Nanobody design against a putative enzyme related to lactoylglutathione lyase

The target is a bacterial putative enzyme related to lactoylglutathione lyase: MAKVLGVGGIFFKTQDAAALREWYARVLGLEISDWGMFFTPDMVKDKPGSGTVFSAFSADSDYFKPSEKEFMFNLIVDDMDGMLARAKEAGVWPVKQQEESYGRFAHIIDLEGRKIELWEPKPTPEQT

The starting nanobody, numbered sequentially along its chain, is: QVQLVESGGGLVQAGGSLRLSCAASGRTSSIRQMGWFRQAPGKERDIVAAIVILVDFTYYADSVKGRFTISRDNAKNTVYLQMNSLKPEDTAVYYCNAISFDKATKKFYVSWGQGTQVTVSS

This is the structural model for those sequences.
Amino acid sequence: MAKVLGVGGIFFKTQDAAALREWYARVLGLEISDWGMFFTPDMVKDKPGSGTVFSAFSADSDYFKPSEKEFMFNLIVDDMDGMLARAKEAGVWPVKQQEESYGRFAHIIDLEGRKIELWEPKPTPEQT
Amino acid sequence: QVQLVESGGGLVQAGGSLRLSCAASGRTSSIRQMGWFRQAPGKERDIVAAIVILVDFTYYADSVKGRFTISRDNAKNTVYLQMNSLKPEDTAVYYCNAISFDKATKKFYVSWGQGTQVTVSS
Repeated sequence: MAKVLGVGGIFFKTQDAAALREWYARVLGLEISDWGMFFTPDMVKDKPGSGTVFSAFSADSDYFKPSEKEFMFNLIVDDMDGMLARAKEAGVWPVKQQEESYGRFAHIIDLEGRKIELWEPKPTPEQT
Repeated sequence: QVQLVESGGGLVQAGGSLRLSCAASGRTSSIRQMGWFRQAPGKERDIVAAIVILVDFTYYADSVKGRFTISRDNAKNTVYLQMNSLKPEDTAVYYCNAISFDKATKKFYVSWGQGTQVTVSS
């Protein structure tokens, strides 16, 4: 039977594509070409607990605040301390950080007011 | 190049108010974000509030929400921080910051002011 196998892409609009690409490169080390960026399964194979979430939040949720967009990006990082140090060199500080059993999280605001949740995954404990 | 000059710091009693100002000069049309940061003795510098210029979007650290307000005077290229209900924990050097995009070099630049001391006594 036919199945959906996963999220194949995220597409969004920008007011300045050149500035956006440079911002993501400088702040997050993300090299976005004019066609975009392609993440492969191999990039997270050594990060147990990682995955792709497809979820809807209630219309009443304030989790995306202060962003007024109807969406938020979650981006997996390999090293939160290193990533935040890079961002701070570019003048970008997290507005929130938190530690959970399934990972570390930090929230930053992009060039055009989108909220980005950075996630360093942690393996969940398992029963043996 | 963007130059930033802070003013308005000083000594104030707990519960009081201060208004910080940051005047920008130079290539001010290239500015994409301005913000306020602070560094308490023995602590790392951290964000207080910021404004994303193009979309007039403001955001705050949790520790100052409801007490501090960032605003901008577009005509004067000046950003303000209104600080109400001040606590001793707010004692720090406050820095203004700007992030600029230079279309000719296609690069972002970060500019900092000299800092202004805010001391909140109990």

All structures and outcomes here come from computer prediction, and none has been measured in an experiment.

What does K106L do in the binder's CDR3 loop? The mutant is predicted to bind better. The lysine only grazes target E22, while the leucine brushes both A18 and E22 on the same helix, and binder K103 gains a salt bridge to target D16. Such light contacts explain little, so the benefit may come from how the loop settles. This mutant becomes the template, the design on which further changes are made.

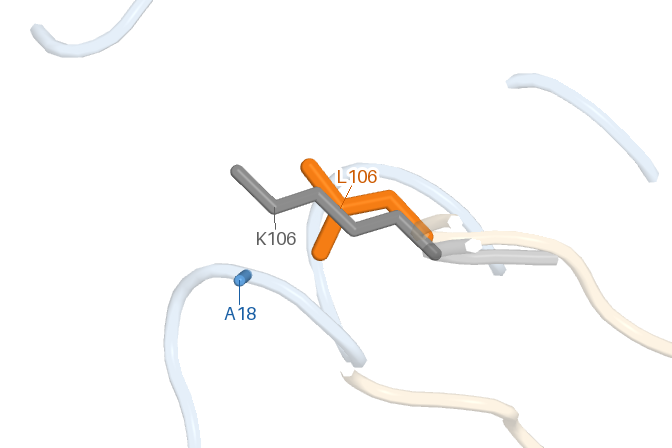
K106L is shown near target A18, with the old side chain gray, the new one orange and the target's residues blue. The close-ups each come from a single predicted structure, whose polar contacts are dashed; the text counts only contacts that most of the models share.

How does F57L in CDR2 fare? Predicted binding improves again. The phenylalanine rests against target P66, S67, I109 and G113, and the leucine keeps only P66 and S67. Nearby, however, binder L54 and V55 now reach target E112, although binder R32 and F108 lose touch with L111. A smaller side chain may let CDR2 sit more comfortably. F57L joins the template.

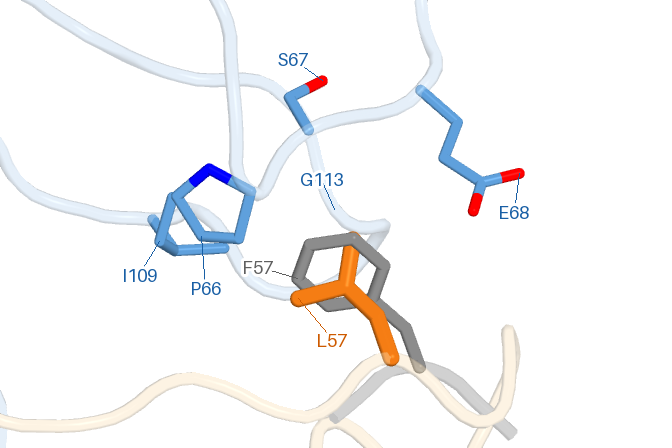
F57L is shown with target P66, S67, E68, I109 and G113.

What about F101Y, which adds a hydroxyl to a ring in CDR3? It makes little difference to predicted binding. The phenylalanine lies along target A18, A19 and E22, and the tyrosine still covers A19 and E22. The ring seems to do the work, with nothing evident gained from the hydroxyl. The template keeps F101.

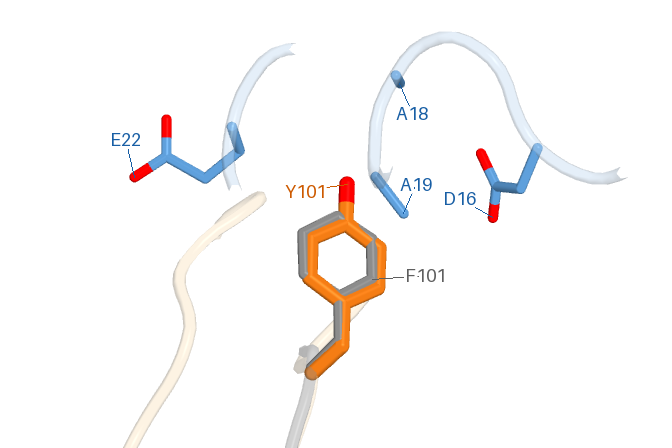
F101Y is shown with target D16, A18, A19 and E22.

What happens with Y59S in CDR2? This mutant is predicted to bind far worse. The tyrosine spans target P66, V95 and I109, a nonpolar patch formed by a loop and strand residues. Serine reaches only P66, and binder V55 also loses its contact with E112. A short polar side chain probably leaves the patch uncovered, so Y59 stays.

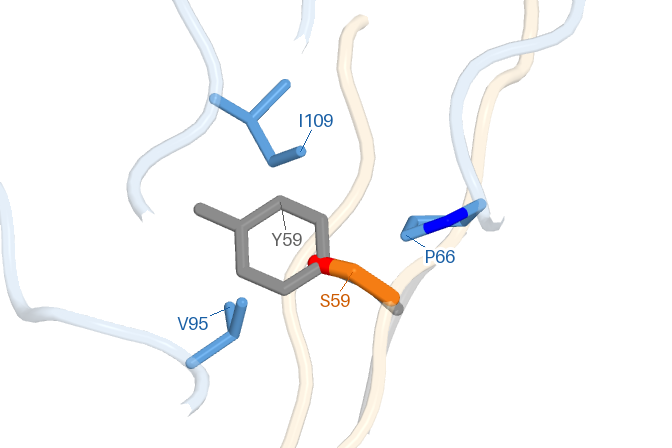
Y59S is shown with target P66, V95 and I109.

How does the design respond to N97Y at the base of CDR3? Predicted binding falls sharply. The asparagine makes only slight contact with target G91, and with tyrosine the complex cannot be modelled reliably, leaving no new contacts to interpret. The ring may crowd the interface or disturb the loop, but that is conjecture. N97 is retained.

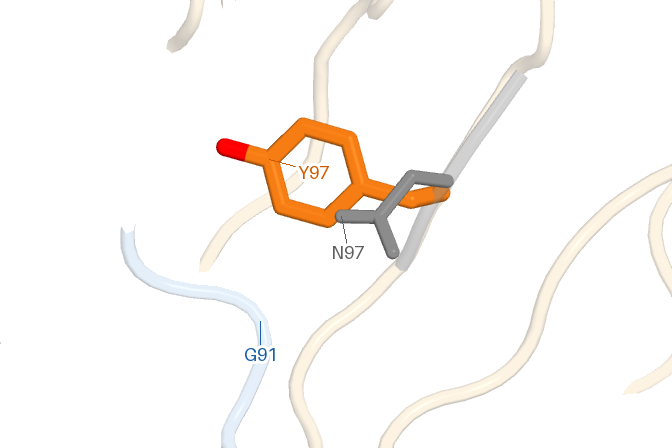
N97Y is shown with target G91.

What comes of V52N+F101L, pairing changes in CDR2 and CDR3? The pair is predicted to bind much worse. Valine 52 sits against target L111 and E112, whereas asparagine forms hydrogen bonds to the backbone of D110 and L111. Leucine 101 only skims A19, giving up the ring's coverage of A18 and E22. Binder R32 and F108 regain L111 but lose, respectively, the D16 salt bridge and the A19 contact. This mutant alone cannot divide the blame, and neither change is kept.

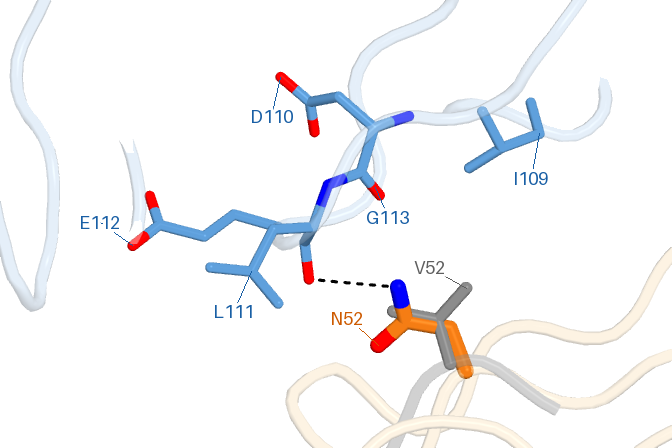
V52N is shown with target I109, D110, L111, E112 and G113.

What does F101L do by itself? It is predicted to bind worse, though less severely than the pair. The leucine again just grazes target A19, and binder R32 and F108 shift as before. Since phenylalanine and tyrosine both serve here, this helix surface appears to favor a broad aromatic ring. The comparison also suggests that V52N adds a cost despite its hydrogen bonds, perhaps because they do not repay the loss of nonpolar contact. The template is unchanged.

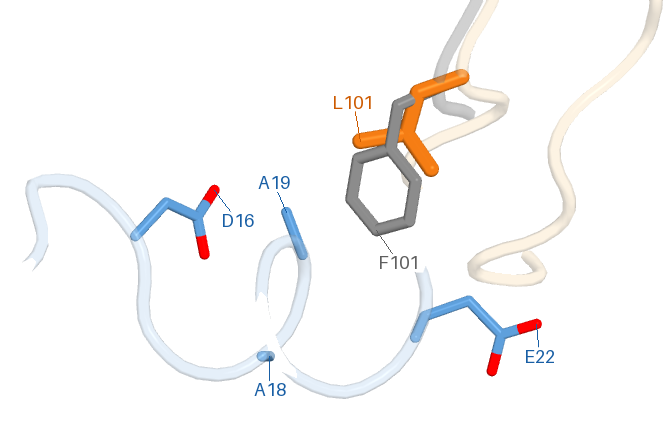
F101L is shown with target D16, A18, A19 and E22.

What follows from L57I, a swap between isomers in CDR2? Predicted binding weakens. Isoleucine keeps target P66 and trades S67 for G113, a shift that does not clearly explain the loss. Leucine outperforms both the larger phenylalanine and the equally sized isoleucine, so shape seems to matter as well as size. Isoleucine's branch next to the backbone may suit this loop less well, and L57 stays.

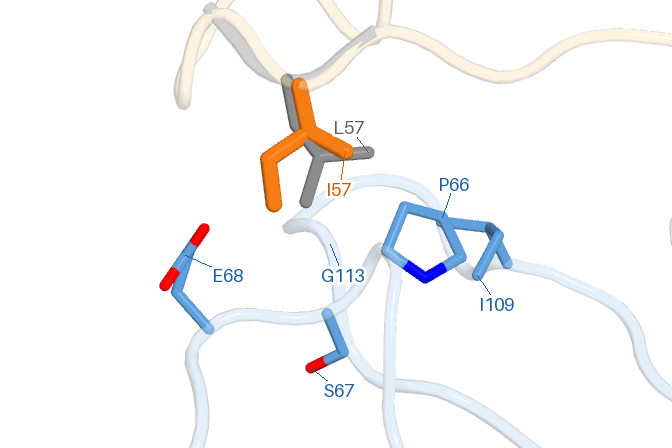
L57I is shown with target P66, S67, E68, I109 and G113.

Where does V55M+F108L, in CDR2 and CDR3, leave the design? The mutant is predicted to bind about as well as the template. Methionine 55 adds target Q15 to the valine's contact with E112. Leucine 108 keeps E22 and W23, drops A19 and forms a hydrogen bond from its backbone to R26. Elsewhere, binder R32 reaches L111 and binder Q33 hydrogen bonds to the backbone of D110 and L111, while binder L54 loses E112 and L57 loses S67. Gains and losses may cancel, and the pair is set aside.

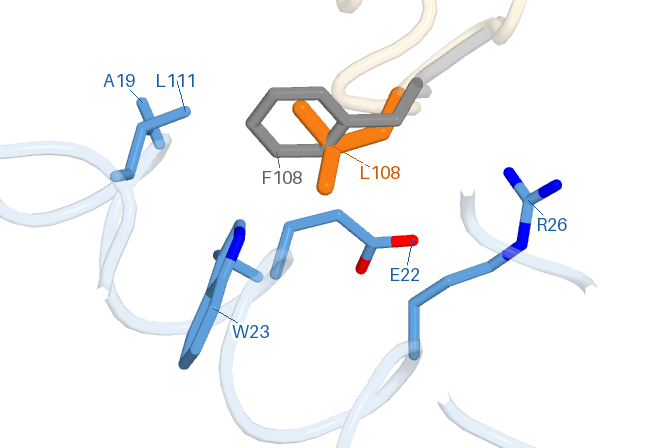
F108L is shown with target A19, E22, W23, R26 and L111.

How does V52T in CDR2 turn out? It is predicted to bind worse. Threonine resembles valine in shape but carries a hydroxyl, and the close contact with target L111 and E112 gives way to glancing ones with I109, D110 and L111. Binder L54 loses Q15 and E112, and R32 loses its salt bridge, although F108 gains contact and a backbone hydrogen bond with target R26. Together with V52N, this suggests that the position prefers a nonpolar side chain. V52 remains.

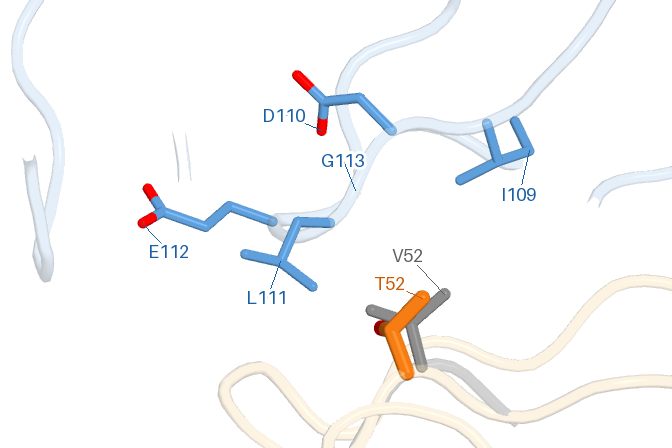
V52T is shown with target I109, D110, L111, E112 and G113.

What is the effect of F108L alone? The mutant is predicted to bind better. The phenylalanine touches target A19, E22 and W23. Leucine instead lies against E22, W23 and R26, with its backbone hydrogen bonded to R26, and binder R32 regains L111. Closer engagement with R26 may account for the gain, and V55M probably masked it in the earlier pair. F108L enters the template.

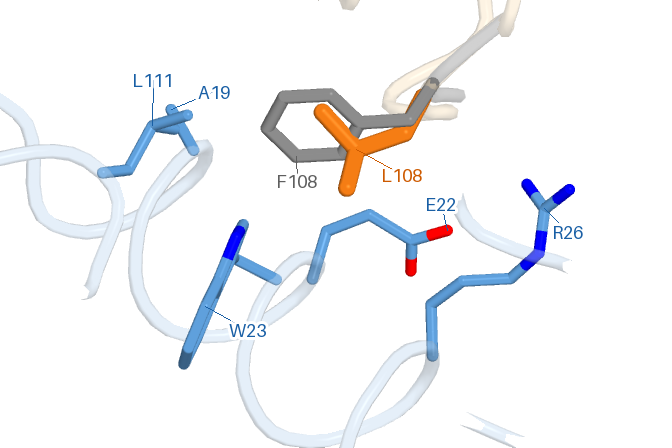
F108L is shown as a single change with target A19, E22, W23, R26 and L111.

What about T58D+L106V, in CDR2 and CDR3? Predicted binding hardly moves. Aspartate 58 brushes target P66 just as threonine does, and valine 106 keeps a faint contact with E22 but not A18. Binder L57 shifts from S67 to G113. Both positions lie at the fringe of the interface, which may explain the tolerance, though opposing effects cannot be excluded. Neither change is carried forward.

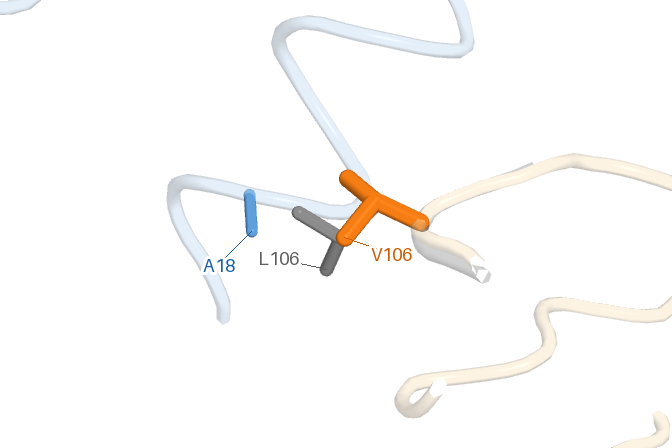
L106V is shown with target A18.

What happens with M34V+T58A, in CDR1 and CDR2? This combination is predicted to bind better. Neither methionine nor valine at 34 makes a consistent contact with the target, and alanine 58, like threonine, only grazes P66. Binder L57 moves from S67 to G113, but it does so in the previous mutant without benefit. The contacts therefore do not explain the gain, and neither change can be credited alone. Both join the template.

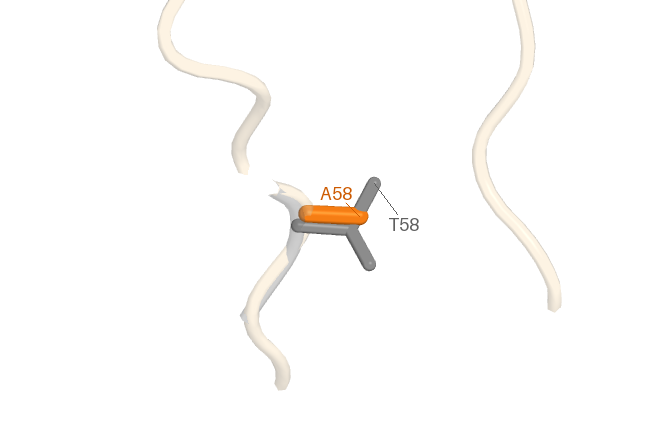
T58A is shown, with no target residue close enough to be drawn.

How does L54E, which puts a charge in CDR2, compare? Predicted binding stays roughly level. Leucine touches target Q15 and E112, while glutamate keeps only Q15. Binder V55 also loses E112, and binder N97 gains a hydrogen bond to the backbone of G91. Like charges may push the loop away from E112, but at no evident net cost. The template keeps L54.

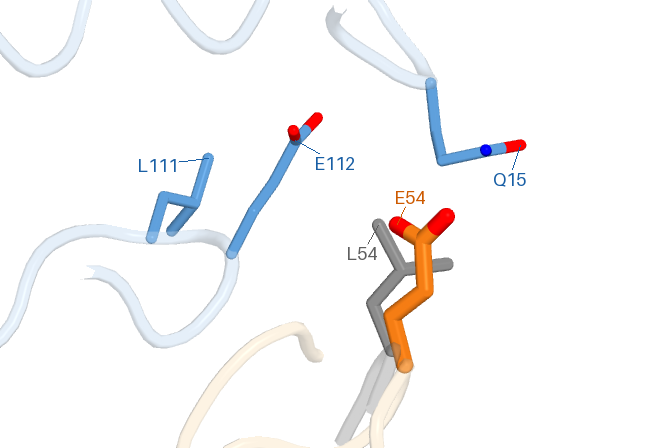
L54E is shown with target Q15, L111 and E112.

What does R32L in CDR1 bring? The mutant is predicted to bind much like the template. Arginine forms a salt bridge with target D16 and leans on L111, and leucine preserves only the L111 contact. The salt bridge thus seems dispensable, as exposed ion pairs often are when water competes for the charges. Its loss is then unlikely to be the main fault of the earlier mutants lacking it. R32 stays.

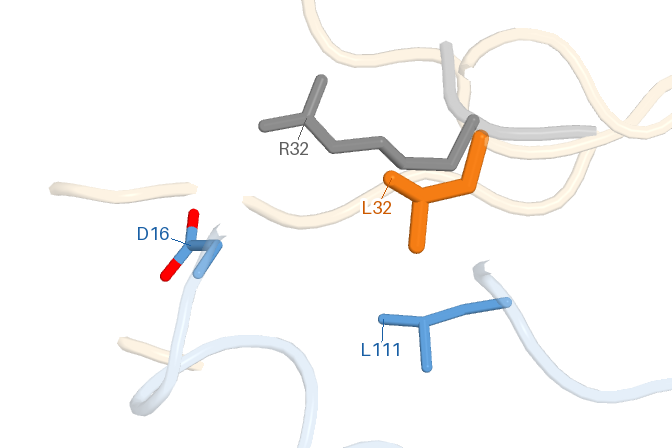
R32L is shown with target D16 and L111.

And what of L108Y in CDR3? There is no appreciable change in predicted binding. Tyrosine retains leucine's contacts with target E22, W23 and R26, including the backbone hydrogen bond. It also reaches A90 and hydrogen bonds to that residue's backbone, while binder V52 gains L111. A ring evidently fits, so leucine's advantage over phenylalanine is unlikely to be size alone, and may lie in the R26 engagement it shares with tyrosine. L108 is retained.

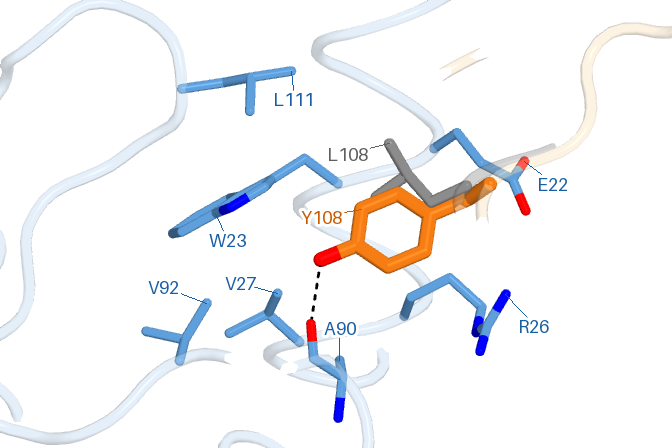
L108Y is shown with target E22, W23, R26, V27, A90, V92 and L111.

The best design carries M34V+F57L+T58A+K106L+F108L and is predicted to bind far better than the start, with a confidently modelled interface: QVQLVESGGGLVQAGGSLRLSCAASGRTSSIRQVGWFRQAPGKERDIVAAIVILVDLAYYADSVKGRFTISRDNAKNTVYLQMNSLKPEDTAVYYCNAISFDKATLKLYVSWGQGTQVTVSS

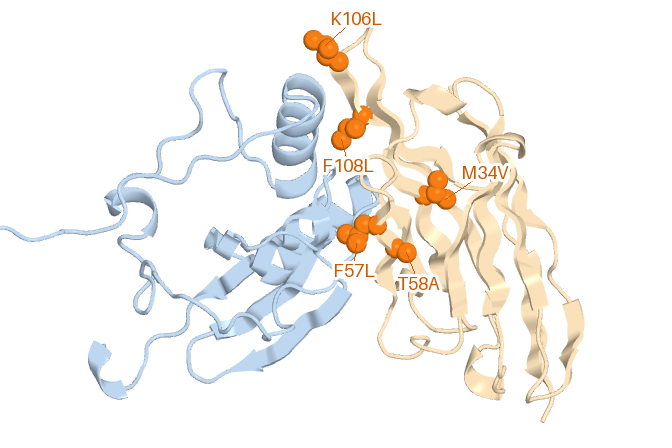
The whole final complex is shown with the target pale blue, the binder pale orange and the side chains that differ from the start as orange spheres.

What, then, does this target want from a binder? The predictions favor well-fitted, largely nonpolar coverage. In CDR2, that means tyrosine at binder 59 across target P66, V95 and I109, leucine at 57 beside P66, and valine at 52 by E112. In CDR3, it means phenylalanine or tyrosine at 101 against the helix bearing A19 and E22, and leucine or tyrosine at 108 against E22, W23 and R26. Leucine is preferred to lysine at 106, and V34 with A58 helps as a pair. Binder framework residues F37, R45, I47 and W112 surround target W93, while I99 and V110 meet G91, though these positions go untested.

The predictions argue against shrinking binder 59 to serine, replacing the ring at 101 with leucine, making 52 polar, using isoleucine or phenylalanine at 57, and placing tyrosine at 97. Positions 32 and 54 appear more forgiving. Extra hydrogen bonds and salt bridges are no guarantee of stronger predicted binding, and they are a poor reason to give up a side chain that already fits.